The target is an alpha/beta hydrolase family protein from Spirosoma, possibly a single domain of it: MNKAILCLLLLSVSLKTIGQDVIDNQYSVFRILTGQDTTTFIVVGNQDELKKRKPLLIFRQGSMPIPLFGRYQRGTAAIIFPFKVKDYLNQYHIVAIAKPGVALMADSATMARTVETRDPRFSSQKYLDHNYLDFYVNQTNQVINYLVKQPFVDKAKVAICGGSEGYPIAIKVAATNRKVTHLIGFSGLLEGRWQAQLRETRERANLGEYT

The starting binder is a nanobody, numbered sequentially along its chain: EVQLVESGGGLVQPGGSLRLSCAASGRTSSLKQYAWFRQAPGQEREFVAGINLVTEIELYADSVRGRFTNSRDNSKNTLYLQMNSLRAEDTAVYYCAASRSPFTYILVVPRKYNYWGQGTLVTVSS

The two are predicted to dock like this:
Amino acid sequence: MNKAILCLLLLSVSLKTIGQDVIDNQYSVFRILTGQDTTTFIVVGNQDELKKRKPLLIFRQGSMPIPLFGRYQRGTAAIIFPFKVKDYLNQYHIVAIAKPGVALMADSATMARTVETRDPRFSSQKYLDHNYLDFYVNQTNQVINYLVKQPFVDKAKVAICGGSEGYPIAIKVAATNRKVTHLIGFSGLLEGRWQAQLRETRERANLGEYT
Amino acid sequence: EVQLVESGGGLVQPGGSLRLSCAASGRTSSLKQYAWFRQAPGQEREFVAGINLVTEIELYADSVRGRFTNSRDNSKNTLYLQMNSLRAEDTAVYYCAASRSPFTYILVVPRKYNYWGQGTLVTVSS
């Protein structure tokens, strides 16, 4: 009696989608319940891309409380990626995860008026209370655990990378989450040697170098 | 190291056009972003326009959006700023700056720029 009911109650507390949205037919925005918080993340691509079963590439941004999107001349662009997303979209569903207490979008005027992240308009108490390594590691793990269950994800390949202070997050996630299969070094992305760096990182991860 | 040299400034009437150039020389392969800043007398330096060479994203200050356009000649390591429909408030010294960072959001942050040109004066007056 009680074990079956308890299992149902535990499953009902598990991660689930509480919202999806589409921005400019180029980005899917997911909102999932993660404990008492909502985690927002994006998957890059138009709606046709989400009909394709592809591996994951998850990017973790650095320490600054930066929105995922900016509004530019004729639309919206994901400003968080330090690489040309279009070059990798054929191979991966590309993912970025928002930070708690950080607005999803900022226009260029708001960004142009701001010189430094010390401006209170870029930092909320919710962001400051959650701006530490193990929070982001746990958040990233919950997003991975959700995504590998989706029909558009080829869970045989789950790659993670990070920029600046995002790299320690990526390393710890890769070392502690068995669903992650690849860790990608940021410098390879930055220099346009994506394919060669991915192969080398995969070999190192397969040999246990990043555990 | 890296040198940035601006040119193309001058006197122009309201409604006119100018094309600024920023020639980059030296070890430019590490440069990921270029931006134009301007400083009018008695004003703080402000962001005008920028380009992330890695992501190909361009950002413009709202005061210039639709009037100014970045472009680049990769073969000459030269960044251009096409300035159309110029106004008196566009009068300033224009600076080119370059950064090794690939992150688009730093385009508007002057202290994130590793290299600066000497500036070129643009005067918009009747």

All structures and binding outcomes described here come from computation, not experiment.

The first trial, N114D in the binder's CDR3, ranks about the same as the starting design. Neither asparagine nor aspartate keeps a steady contact with the target, so the added negative charge has no obvious partner. The starting design remains the current lead.

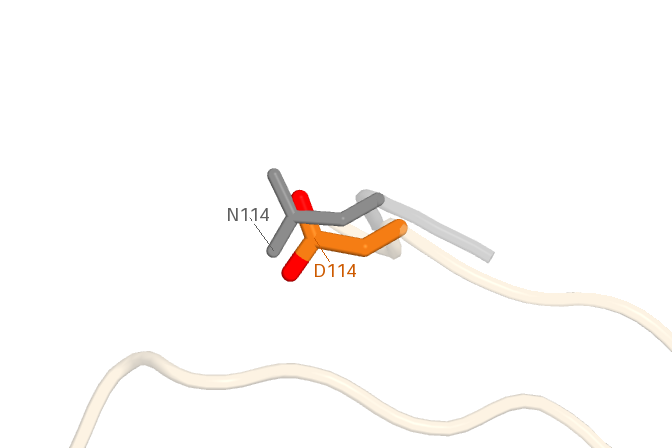
N114D, with no target residue near enough to draw; close-ups show the old side chain in gray, the new one in orange and target residues in blue. Throughout, dashed lines are the polar contacts of just the one model drawn; the description keeps to bonds found in a majority of the models.

Y105A, also in CDR3, is predicted to bind far more weakly. The tyrosine lies against M64 and I66, hydrophobic loop residues of the target, and with alanine the model finds no reliable binding arrangement. A methyl group probably cannot replace the broad surface of the ring, and Y105 stays.

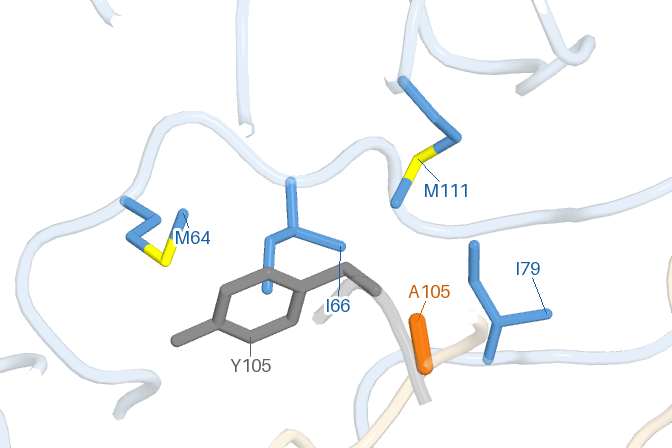
Y105A with target residues M64, I66, I79 and M111.

In CDR2, T55W ranks lower and is dropped. The threonine sits against P82 and F83 in a target loop. Tryptophan might seem a good partner for those residues, but the variant cannot be placed on the target with confidence, which suggests too little room for an indole.

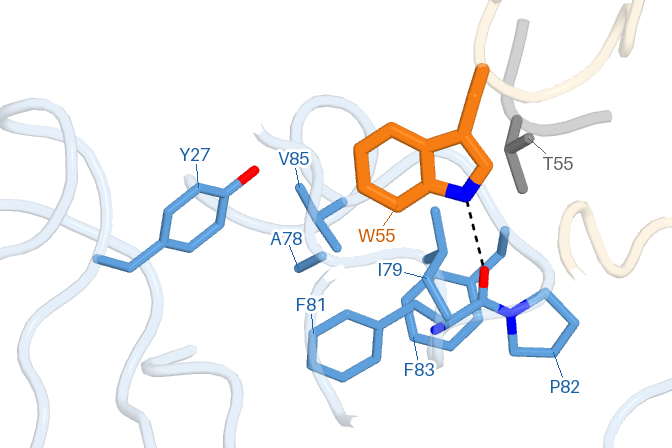
T55W beside target P82, F83 and neighboring residues.

With P102I in CDR3, the modelled interface improves. Isoleucine touches the same target residues as proline, P82 and F186, so no new partner explains the gain. A branched aliphatic side chain may fit this hydrophobic patch a little differently, or the loop may benefit from a freer backbone. This design becomes the current lead.

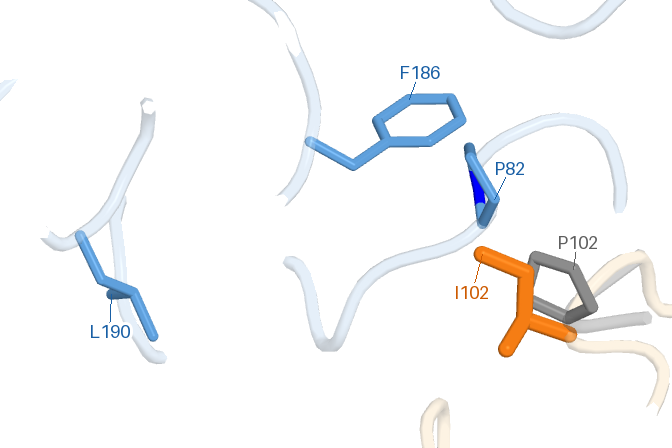
P102I with target P82, F186 and L190.

E56Y, in CDR2, is expected to reduce affinity. The glutamate rests against the target's K84 and forms a salt bridge with it, whereas tyrosine finds no lasting contact. Losing the charge pair is the likely cost, and E56 is kept.

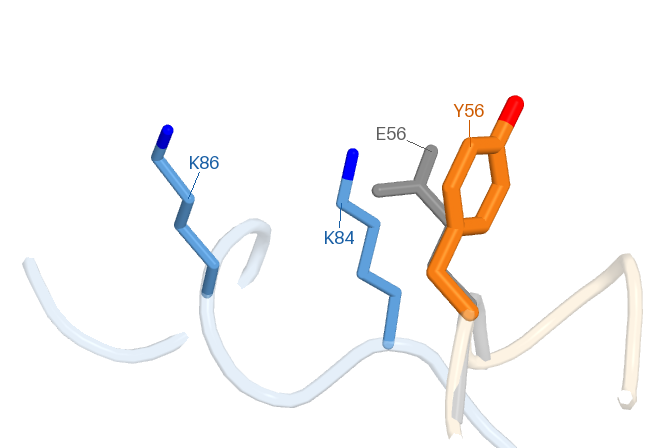
E56Y near target K84 and K86.

Back in CDR3, I102W is predicted to bind more weakly than the current lead. Tryptophan keeps the contact with target F186 and reaches L190, but gives up P82. The large ring may be unable to settle where the smaller side chains do, so isoleucine stays.

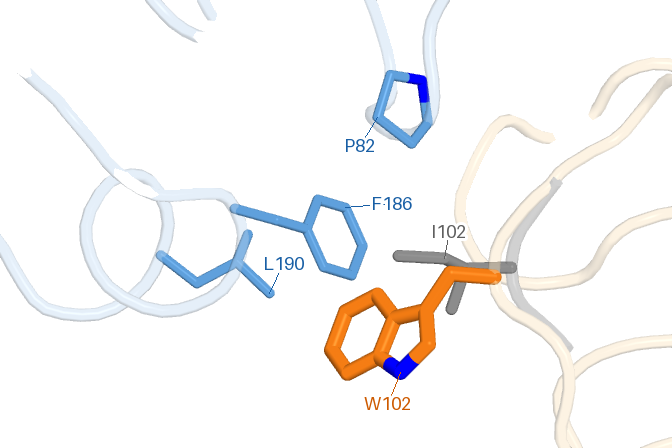
I102W with target P82, F186 and L190.

Y105R is predicted to destabilize the complex. In the current lead this CDR3 tyrosine contacts target I66 and V115, and arginine reaches both. Elsewhere, binder R65 and R111 gain hydrogen bonds to the backbone of target Q73 and E116, respectively, yet these do not compensate. Together with the alanine result, this suggests that the site prefers a broad, uncharged side chain, and tyrosine is retained.

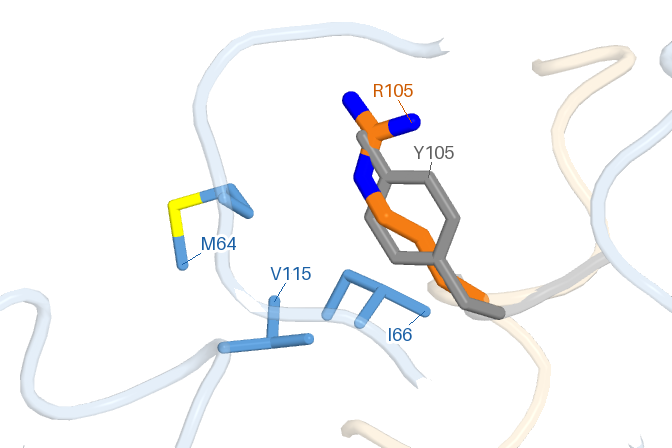
Y105R with target M64, I66 and V115.

With P110I in CDR3, the modelled interface deteriorates sharply. The proline only grazes target E116 and isoleucine has no steady contact, but the whole binder shifts. Binder T55 loses target P82 and F83, and binder F47 loses target S108. New contacts form from binder V54 to target F83, I57 to Y72, and the Y60 backbone to Q73. The proline probably matters by holding CDR3 in shape, and it stays.

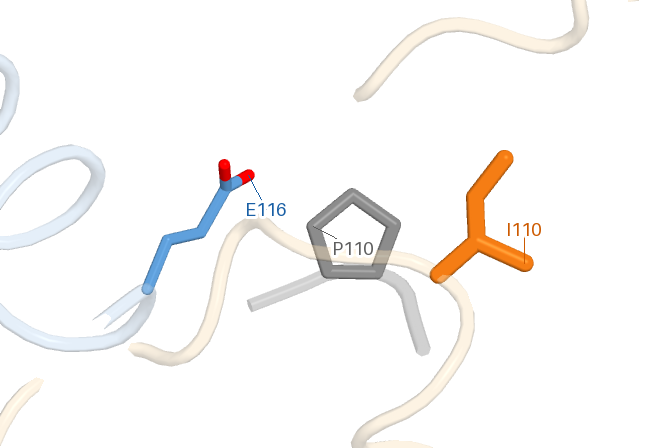
P110I near target E116.

Next door, R111I leaves the ranking essentially unchanged. The arginine only brushes E116 on a target helix, while isoleucine sits more fully against it. Binder L59 also gains contact with target R71, and binder D62 is no longer close to the like-charged target D107. These changes bring no net benefit, so the current lead keeps R111, though its charge seems dispensable.

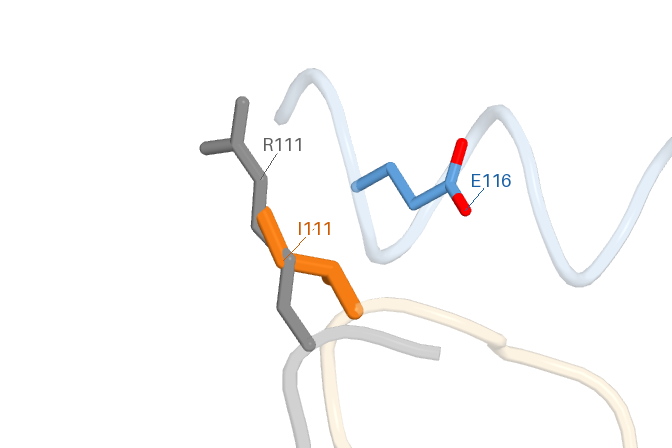
R111I beside target E116.

I57Y, in CDR2, ranks lower and is set aside. Isoleucine contacts A77 on a target strand; tyrosine extends this to A78 and I79 and hydrogen-bonds to the A78 backbone. Meanwhile, binder L59 loses target G70. The ring may gain its contacts at the expense of the neighboring fit, a reminder that touching more of the target need not help.

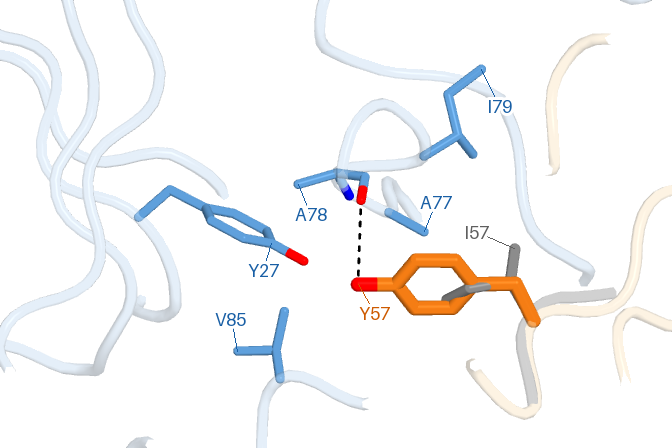
I57Y with target A77, A78, I79 and nearby residues.

Y113M, in CDR3, is predicted to bind more tightly. Neither side chain makes a steady contact with the target, so the contacts do not explain the result, although an indirect effect on the loop is possible. The mutation joins P102I in the current lead.

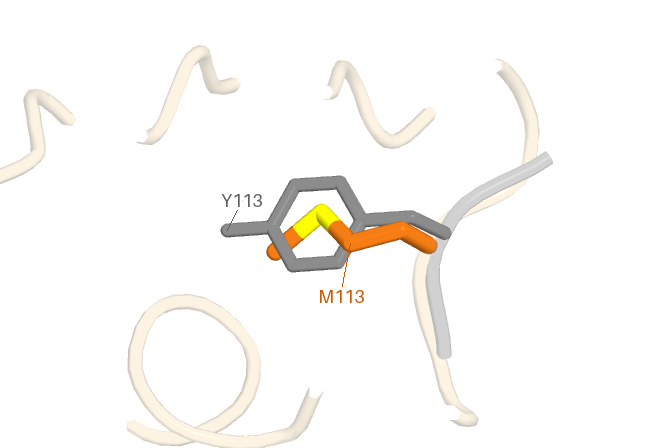
Y113M, with no target residue close enough to be drawn.

I57T makes no appreciable difference to predicted binding. In the current lead, this CDR2 isoleucine only skims target A77, A78 and I79, and threonine just skims A78. The position appears to tolerate a compact, beta-branched residue, polar or not, better than a bulky ring. I57 remains.

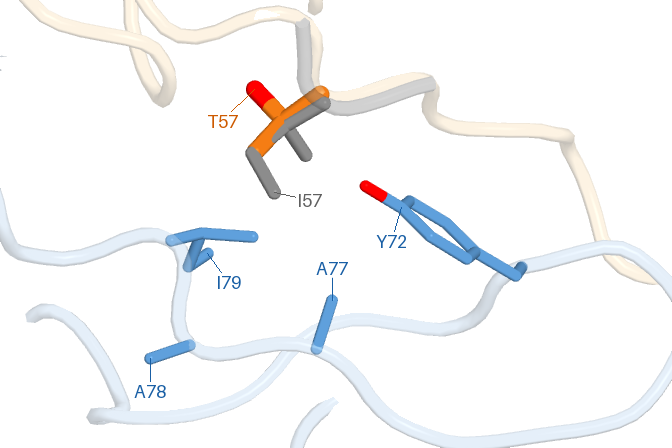
I57T with target Y72, A77, A78 and I79.

L59R, also in CDR2, is expected to reduce affinity. Leucine lies against G70 on a target strand, whereas arginine contacts I79 and M111 instead, and the hydrogen bond from binder T69 to target Q73 disappears. Placing a charge among hydrophobic side chains is a plausible penalty, and leucine is kept.

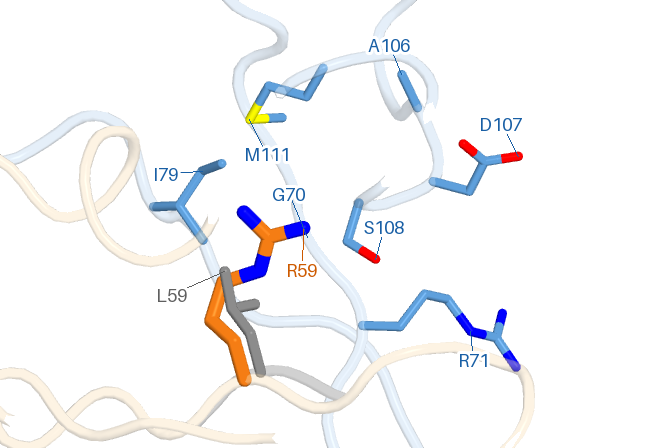
L59R with target G70, I79, M111 and their neighbors.

I102P, which restores the original CDR3 proline, ranks about level with the current lead. Proline keeps target P82 but trades F186 for L190. The contacts from binder L59 to target G70 and from binder T69 to target Q73 are lost, as is a like-charge approach between binder R65 and target R71. Isoleucine stays, but its earlier advantage is not reproduced with M113 present and may depend on context.

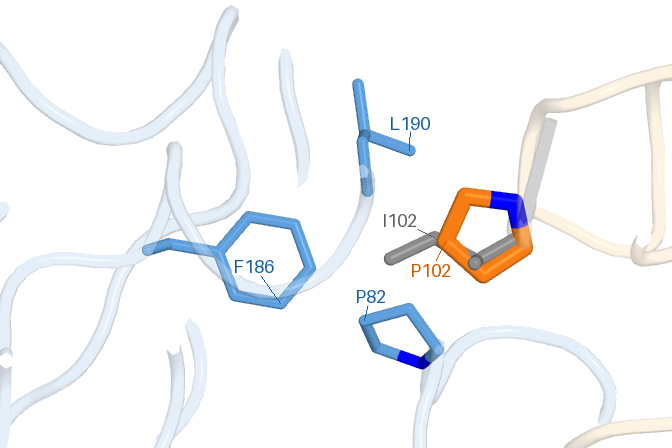
I102P with target P82, F186 and L190.

V108Y, in CDR3, is predicted to stabilize the complex. Valine contacts target S108, M111 and A112; tyrosine keeps S108 and M111 and exchanges A112 for A106. The ring seems to have room to lie between the target's loop and helix, where it could cover more surface next to the methionine. This mutation is carried forward.

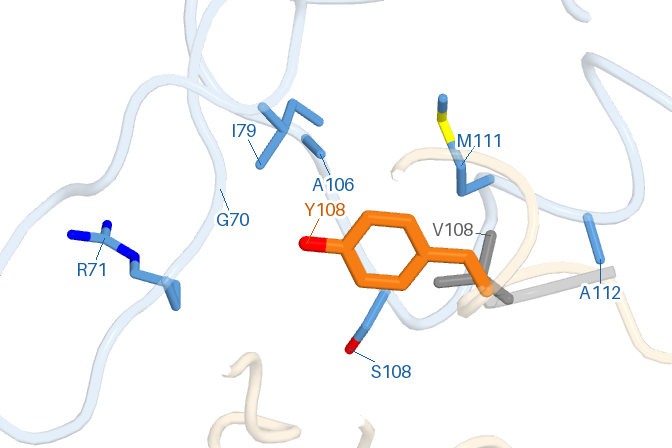
V108Y with target A106, S108, M111, A112 and surrounding residues.

The best design overall combines P102I, Y113M and V108Y. It ranks far higher than the starting nanobody, and its interface is predicted with confidence.

Its sequence is: EVQLVESGGGLVQPGGSLRLSCAASGRTSSLKQYAWFRQAPGQEREFVAGINLVTEIELYADSVRGRFTNSRDNSKNTLYLQMNSLRAEDTAVYYCAASRSIFTYILYVPRKMNYWGQGTLVTVSS

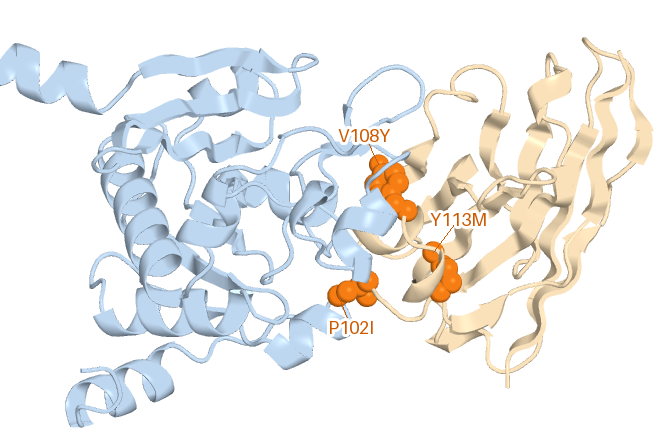
The final complex, with the target in pale blue, the binder in pale orange and the side chains that differ from the start as orange spheres.

For this target, the predictions favor a largely hydrophobic CDR3 surface. Binder Y105 against target I66 and V115, and Y108 against target A106, S108 and M111, both suit aromatic side chains. Position 102 suits a moderately sized nonpolar residue that keeps contact with target P82. Proline is favored at 110, probably for loop shape, and methionine at 113 for reasons the contacts do not reveal. Binder F103, T104 and V109 also line the interface but are untested.

In CDR2, the predictions favor compact residues at 55 and 57, a glutamate at 56 to pair with target K84, and leucine at 59 against target G70 and I79. The framework adds a salt bridge from D62 to target R71 and backbone hydrogen bonds to target R71 and Q73, though these too are untested. The changes to avoid, by the same predictions, are bulky rings at 55, 57 or 102, arginine at 59 or 105, truncating Y105, and giving up either the charge of E56 or the proline at 110.